The target is the OCT domain of the GTPase Obg from Thermobifida fusca: PREIGEIPFQVIPLGNNVFRVIGDKPTRWVRQTDFSNDEAVGYLADRLNRLGIEEALAEAGATAGAEVHIGDEDNPVVFDWDP

The starting binder is a nanobody, numbered sequentially rather than by an antibody scheme: QVQLVETGGGLVQPGGSLRLSCTASGFIVRWSWMYWVRQAPGKGLEWLSEINPNDGTTSYADSVKGRFTISRDNAKNTLYLQMNSLQPDDTAVYFCAKERLILGSGGRIYFYWGQGTQVTVSS

Computed backbone of the complex, before any changes:
């Protein structure tokens, strides 16, 4: 079993409906995704949803159209959230 | 706000050349998947070229491979399409596009578009 308290990701509000997602899995997954491929993006979005990213965005106060940054801080992948 | 403005279109004779520019604001071209797309009269959209922000690699539709070159000037936040050996069937409105990644609702790729610039190849 895993240790109690391991956190798979964090959602950090940056203001103005902008949020940063920090975590090993989201970072690896965006790094591995071919963003020229619709099916790959759909797969990534599904994995992020199953991990709880959209629920966490809502809990952090995000609303539709939120700008969501995932990946390297200097070069994140930027999404528009359409719940 | 994301904006894309295409310039450089015009009338050119067969065999001629043009360079199209796409000036971007509201995002950084260097870090974005960018595309050139055209629409000939009465036809659908034809995706011509893309540039991968991660490694700078480019790809081209067979119809333009060897004649068109996509490039960017990151200092000017501008995307280019160099078009050589133009033919009458290259006549179209040319658009640049920036990928818009949607998270939620199953995830999708949509695009921001410019207004387009007309290229006419005629004797």
């Amino acid at each position: 079993p895993r240790e109690i308290g391991e956190i798979p990701f964090q959602v950090i509000p940056l203001g103005n409906n902008v949020f940063r997602v920090i975590g090993d899995k989201p970072t690896r997954w965006v790094r591995q995704t071919d963003f020229s491929n619709d099916e790959a993006v759909g797969y990534l979005a599904d994995r992020l949803n199953r991990l709880g990213i959209e629920e966490a965005l809502a809990e952090a106060g995000a609303t539709a159209g939120a700008e969501v940054h995932i990946g390297d801080e200097d070069n994140p992948v930027v999404f528009d959230w359409d719940p | 706000q994301v904006q894309l403005v295409e310039t450089g279109g015009g009338l050119v004779q067969p065999g001629g050349s043009l360079r199209l520019s796409c000036t971007a604001s509201g995002f950084i071209v260097r870090w974005s998947w960018m595309y050139w797309v055209r629409q000939a009269p009465g036809k659908g959209l034809e995706w011509l070229s893309e540039i991968n922000p991660n490694d700078g690699t480019t790809s081209y539709a067979d119809s333009v491979k060897g004649r068109f070159t996509i490039s960017r000037d990151n200092a000017k936040n501008t995307l280019y399409l160099q078009m050589n050996s133009l033919q009458p069937d290259d006549t179209a409105v040319y658009f640049c596009a920036k990928e818009r990644l949607i998270l939620g609702s199953g995830g999708r790729i949509y695009f921001y578009w410019g207004q387009g610039t007309q290229v006419t190849v005629s004797s």

The site spans a target loop carrying Phe35, a helical face including Val41, Ala45 and Leu48, and a strand from Val77 to Trp81 with its flanking loops. The binder's CDR3 pairs with that strand, while CDR1 meets the loops at target Phe35 and Asn75. All structures and outcomes here are computed, not measured. Each trial makes substitutions in the current lead, initially the starting binder, and is compared with it.

Problem: Does Ile102 to Lys tend to improve or spoil binding?

Solution: It is predicted to spoil it badly. Binder Ile102 only grazes target Phe79, Asp80 and Asp82, yet the lysine variant has no reliable modelled position on the target. Such light contacts do not explain the loss.

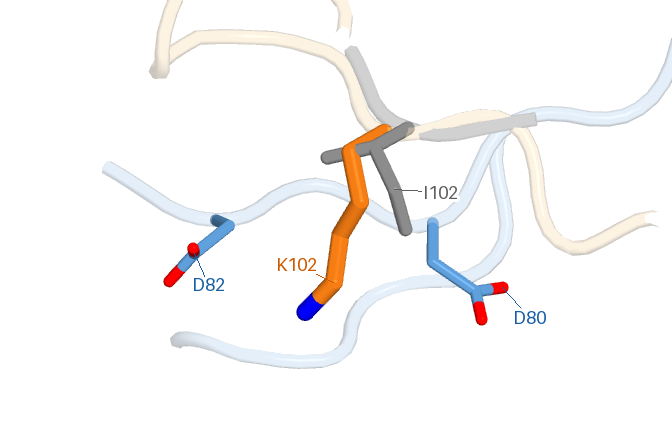
Ile102 to Lys near target Asp80 and Asp82, with the old side chain gray, the new one orange and target residues blue. These views use one predicted model apiece and draw its polar contacts as dashes; the text follows the consensus of the predictions, so the two can differ.

Problem: Do Leu101 to Phe and Leu103 to Tyr together improve binding, or are they a liability?

Solution: They are a large predicted liability. Both CDR3 leucines lie against hydrophobic target residues, including Phe79, while their backbones hydrogen-bond to the strand. The variant finds no convincing fit. Aromatic rings may be too bulky here, though the blame cannot be divided.

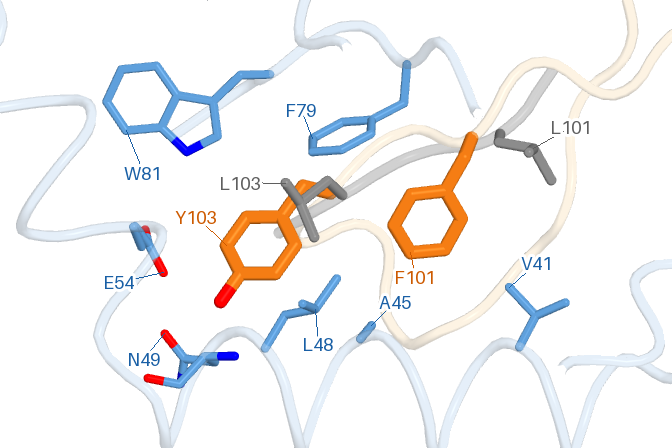
Leu101 to Phe and Leu103 to Tyr among target Val41, Ala45, Leu48, Phe79 and Trp81.

Problem: Would Ile102 to Val help or hurt the interaction?

Solution: Neither, really, in the prediction. Valine brushes the same target residues as isoleucine, although neighbouring binder Leu103 loses contact with target Leu48 and Trp81. A similar branched, nonpolar side chain seems acceptable, but the current lead stays.

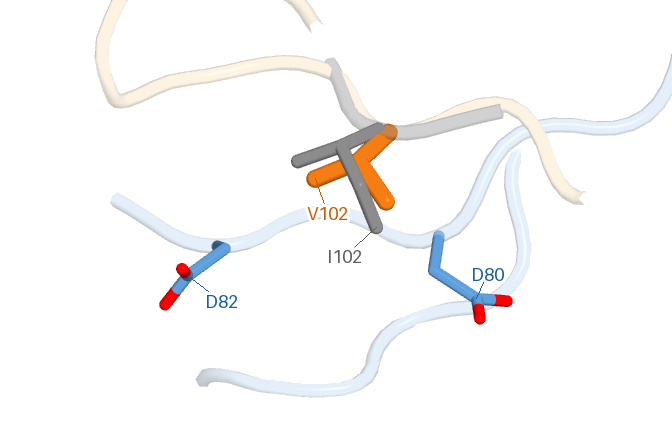
Ile102 to Val beside target Asp80 and Asp82.

Problem: Is Trp31 to Tyr with Trp33 to Phe a neutral change?

Solution: Yes, predicted binding is about the same. In CDR1, position 31 shifts from target Asn75 to Pro76, and position 33 keeps target Phe35 but lets go of Ser36. Smaller rings appear adequate in this setting, though neither is carried forward.

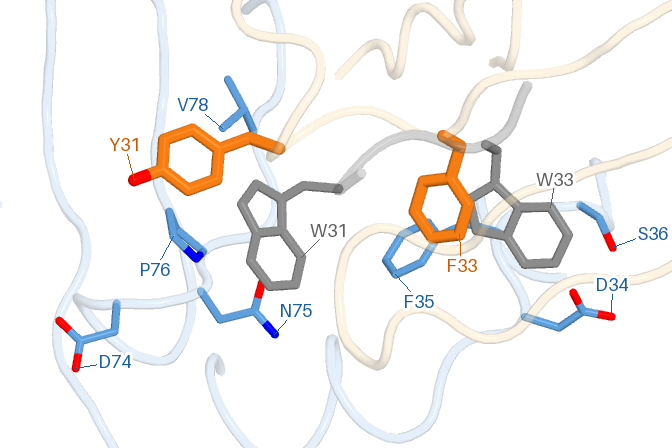
Trp31 to Tyr and Trp33 to Phe near target Phe35, Ser36, Asn75 and Pro76.

Problem: How does Glu99 to Tyr alter recognition of the target?

Solution: Predicted recognition worsens. Binder Glu99, in CDR3, rests against target Phe35. Tyrosine might seem a natural partner for that ring, but the variant cannot be placed with confidence, perhaps for lack of room.

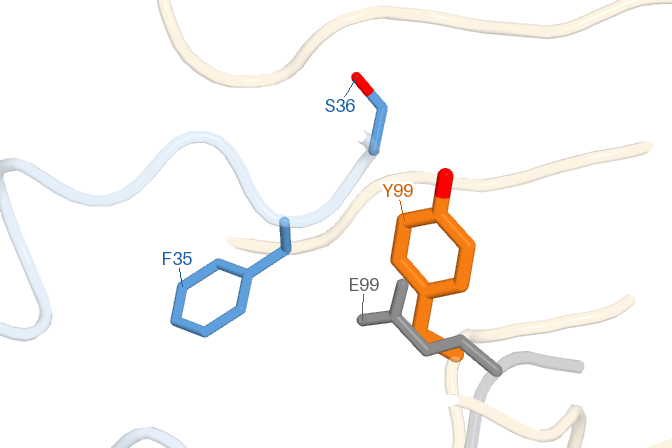
Glu99 to Tyr beside target Phe35 and Ser36.

Problem: Should Asn54 to Leu be considered a gain-of-binding variant?

Solution: Yes, it gains predicted binding and becomes the current lead. In CDR2, Asn54 has no steady partner, whereas leucine reaches target Phe35 and Val77 and hydrogen-bonds through its backbone to Asn75. Covering nonpolar surface plausibly helps. Binder Trp31 also picks up target His69 and Val78, while binder Glu99 loosens from target Phe35 and binder Tyr112 loses its bond to target Asp80.

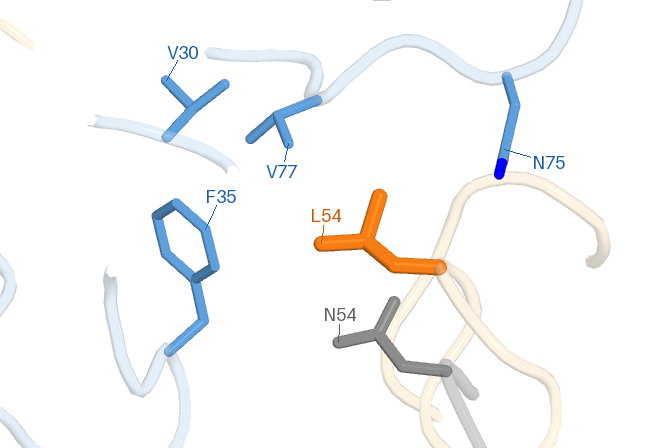
Asn54 to Leu near target Phe35, Asn75 and Val77.

Problem: Does Leu103 to Tyr alone tend to improve or spoil binding?

Solution: It spoils predicted binding severely. Binder Leu103 nestles among target Ala45, Leu48, Val68, Phe79 and Trp81, and with tyrosine no dependable complex emerges. This hydrophobic pocket probably cannot house a larger ring with a polar tip.

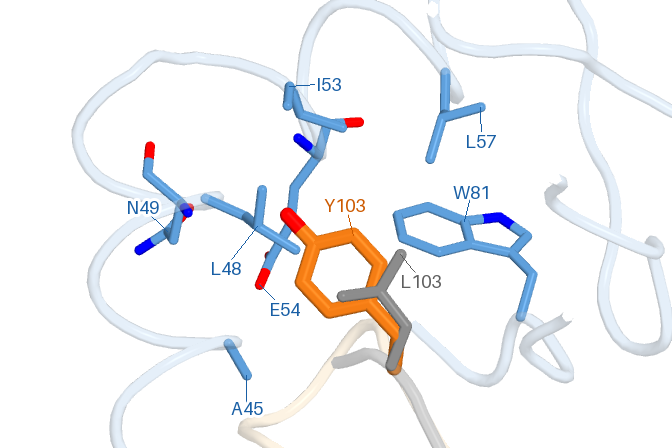
Leu103 to Tyr among target Ala45, Leu48 and Trp81.

Problem: Do Trp31 to Tyr and Leu54 to Phe improve binding, or are they a liability?

Solution: The pair is a major predicted liability. Binder Trp31 now lies against target His69, Pro76 and Val78 and bonds to the Asp74 backbone, while binder Leu54 covers target Phe35 and Val77. The variant's placement is uncertain, and either substitution could be responsible.

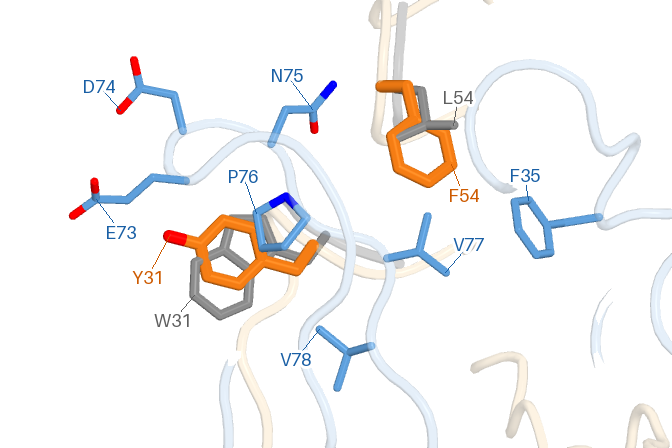
Trp31 to Tyr and Leu54 to Phe near target Phe35, Asp74, Pro76 and Val77.

Problem: Would Trp31 to Asn with Ile109 to Tyr help or hurt?

Solution: They hurt predicted binding greatly, leaving no trustworthy arrangement. Asparagine lacks the broad ring that binder Trp31 lays on the target, and tyrosine adds bulk where binder Ile109, in CDR3, meets target Asp38 and Val41. Either or both may matter.

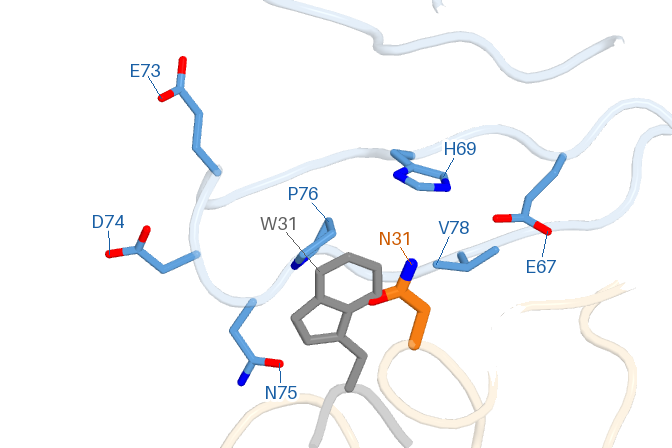
Trp31 to Asn near target His69, Asp74, Pro76 and Val78.

Problem: Is Leu101 to Gln neutral as far as binding goes?

Solution: No, it is predicted to be strongly detrimental. Binder Leu101 touches target Phe35 and Phe79, and the glutamine variant has no clear binding position. A polar amide likely suits these aromatic neighbours poorly.

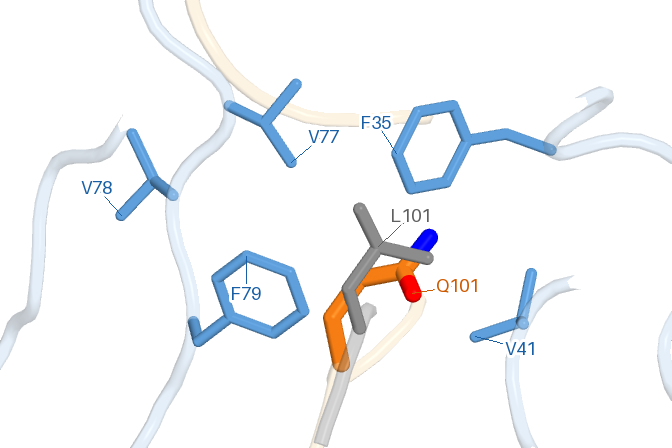
Leu101 to Gln beside target Phe35, Val41 and Phe79.

Problem: How does Gly104 to Phe alter recognition?

Solution: Computed recognition worsens sharply. Binder Gly104 skims target Ala45, Glu54, Trp81 and Asp82, and phenylalanine leaves the complex unresolved. CDR3 may need glycine's small size or backbone freedom here.

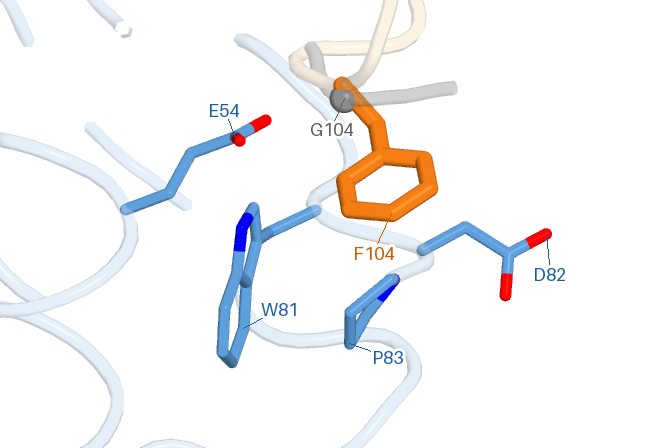
Gly104 to Phe near target Glu54, Trp81, Asp82 and Pro83.

Problem: Should Glu99 to Ser with Ile109 to Tyr count as a gain of binding?

Solution: No, much predicted binding is lost. Binder Glu99 now only brushes target Phe35 and Ser36, while binder Ile109 sits against target Asp38 and Val41. The variant has no credible fit. Tyr109 is a suspect, recurring in poorly ranked pairs, but neither pair isolates it.

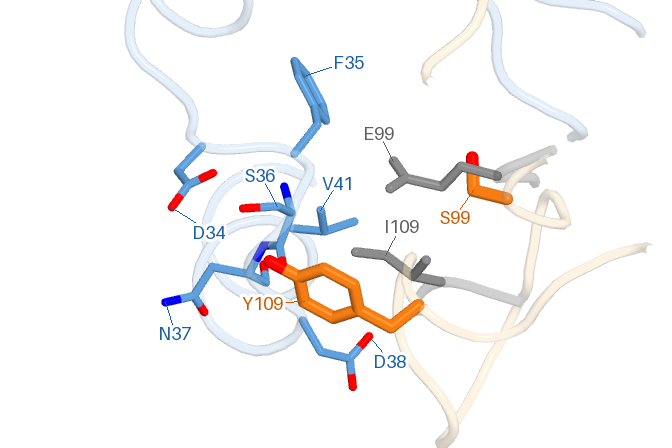
Glu99 to Ser and Ile109 to Tyr, laid onto the current lead's pose, near target Phe35, Ser36, Asp38 and Val41.

Problem: Does Leu103 to Gln tend to improve or spoil binding?

Solution: It is expected to spoil it badly. Leucine fills the pocket beside target Phe79 and Trp81, whereas glutamine yields no reliable complex. Since the two are similar in size, polarity is the likelier problem.

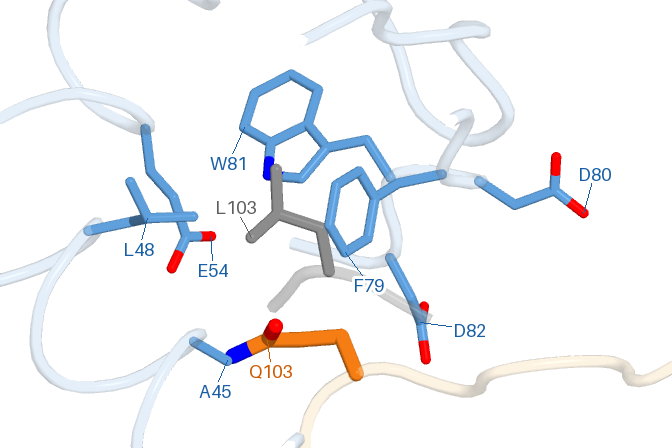
Leu103 to Gln, laid onto the current lead's pose, among target Ala45, Leu48, Phe79 and Trp81.

Problem: Does Pro53 to Arg improve binding, or is it a liability?

Solution: It greatly improves predicted binding and joins Leu54 in the current lead. Binder Pro53, in CDR2, hardly reaches target Asn75, while arginine hydrogen-bonds to it and to the Pro76 backbone. A long hydrogen-bond donor seems well suited to this loop. Nearby, binder Arg30 trades target Asn75 for the Asp74 backbone, and binder Trp31 and Trp33 gain target Asn75 and Val77, respectively, as Leu54 releases them.

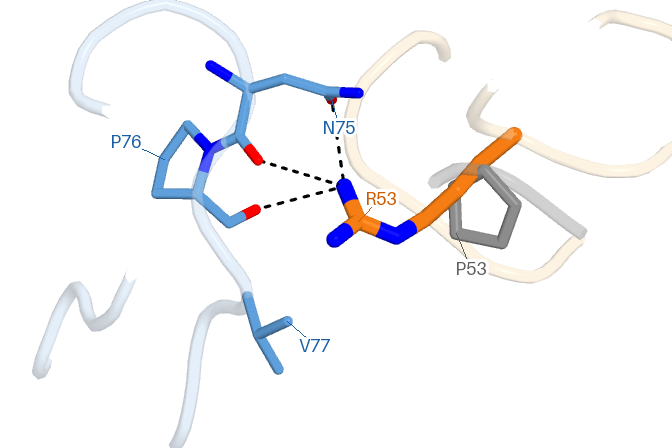
Pro53 to Arg beside target Asn75, Pro76 and Val77.

Problem: Would Trp31 to Asn alone help or hurt?

Solution: It hurts, by a wide predicted margin. Binder Trp31 spans target His69, Asn75, Pro76 and Val78 and bonds to the Asp74 backbone, but asparagine keeps only Asn75. Other losses include the salt bridge from binder Arg108 to target Asp38. A small amide apparently cannot replace the broad indole.

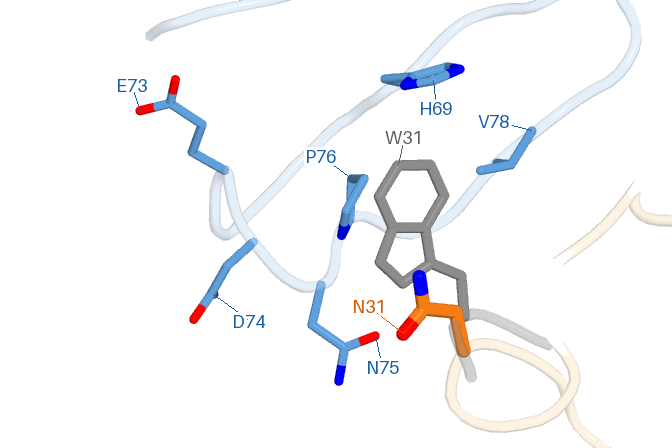
Trp31 to Asn near target His69, Asp74, Asn75, Pro76 and Val78.

Problem: Is Asn52 to Phe with Glu99 to Lys a neutral change?

Solution: No, it is predicted to be beneficial, and both enter the current lead. Binder Lys99 hydrogen-bonds to the backbone of target Phe35, which glutamate only grazes, while binder position 52 has no steady contact before or after. Lysine can donate to a backbone carbonyl, offering a plausible explanation, but this trial cannot assign the credit.

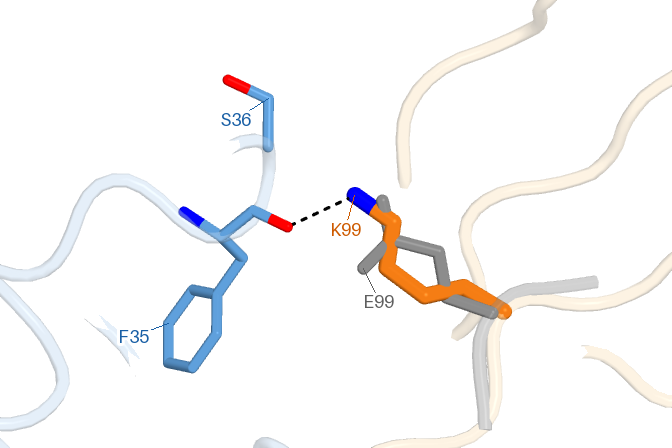
Glu99 to Lys beside target Phe35 and Ser36.

Problem: How do Arg108 to Phe and Tyr112 to Val alter recognition?

Solution: Modelled recognition becomes far worse. Binder position 108 stays at the fringe of target Asp38 and Val41, while valine at 112 loses tyrosine's hydrogen bond to target Asp80. The cost may come from that bond, from removing positive charge near an acidic surface, or both.

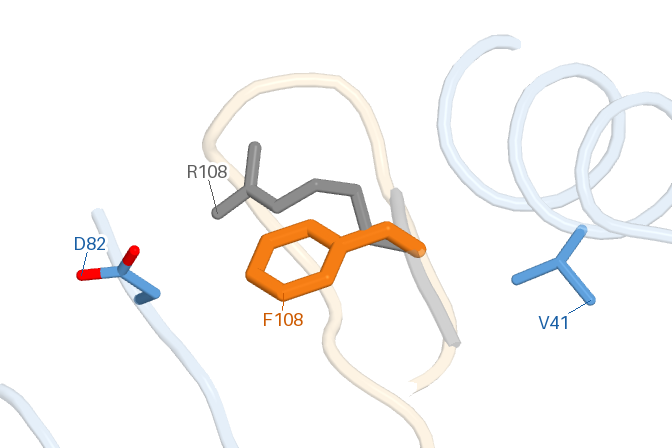
Arg108 to Phe near target Val41 and Asp82.

Problem: Should Trp31 to Tyr with Lys99 to Asp be considered a gain-of-binding variant?

Solution: No, predicted binding falls steeply. Binder Tyr31 keeps target Asn75 and the bond to the Asp74 backbone but gives up His69, Pro76 and Val78. Binder Asp99 loses the bond to target Phe35. Both patches thin out, so neither substitution alone takes the blame.

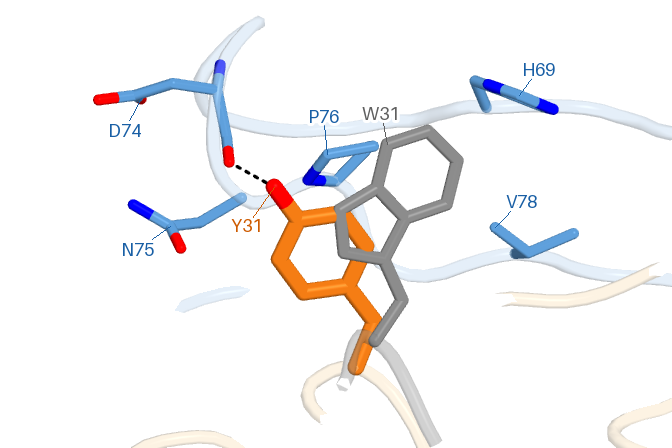
Trp31 to Tyr near target His69, Asp74, Asn75, Pro76 and Val78.

Problem: Does Lys99 to Ala tend to improve or spoil binding?

Solution: It tends to spoil predicted binding. Alanine cannot make lysine's bond to the target Phe35 backbone, and binder Trp31 also slips off target His69. With binder Phe52 unchanged, this suggests that lysine itself contributes.

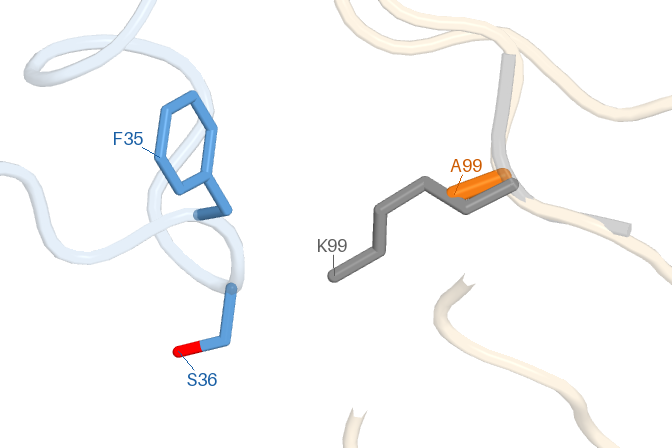
Lys99 to Ala beside target Phe35 and Ser36.

The best design overall carries Asn52 to Phe, Pro53 to Arg, Asn54 to Leu and Glu99 to Lys, and is predicted to bind far better than the start: QVQLVETGGGLVQPGGSLRLSCTASGFIVRWSWMYWVRQAPGKGLEWLSEIFRLDGTTSYADSVKGRFTISRDNAKNTLYLQMNSLQPDDTAVYFCAKKRLILGSGGRIYFYWGQGTQVTVSS

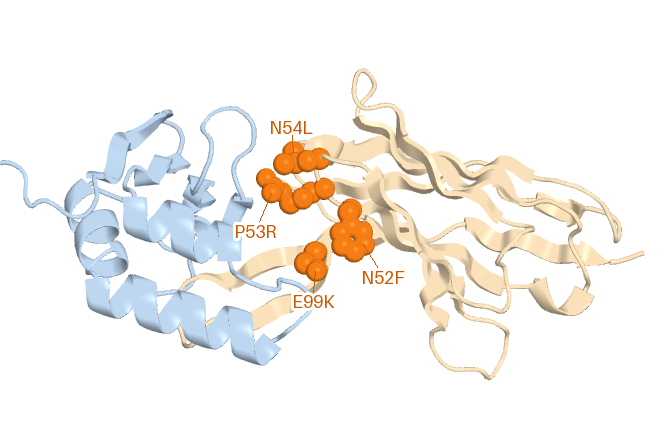
The final complex, with the target pale blue, the binder pale orange and side chains that differ from the start as orange spheres.

Against this target, the predictions favor a CDR3 that pairs its backbone with target Asp80 and Asp82 and presents medium-sized hydrophobic side chains: Leu101 against target Phe35 and Phe79, and Leu103 in the pocket between helix and strand. They also favor a branched nonpolar residue at binder position 102 and glycine at 104. Binder Ile109, Arg108 and Tyr112 look worth keeping, though that evidence comes only from paired substitutions.

Around this core, they favor a broad Trp31 over the target's Asn75 loop, a leucine at 54, and long hydrogen-bond donors at 53 and 99 that reach the target backbone. Tyrosine at 31 is tolerated only in a paired change to the starting binder, and the role of Phe52 remains unclear. The changes they disfavor in the binder are polar side chains at 101 or 103, lysine at 102, aromatic bulk at 99, 103 or 104, and small replacements for Trp31 or Lys99.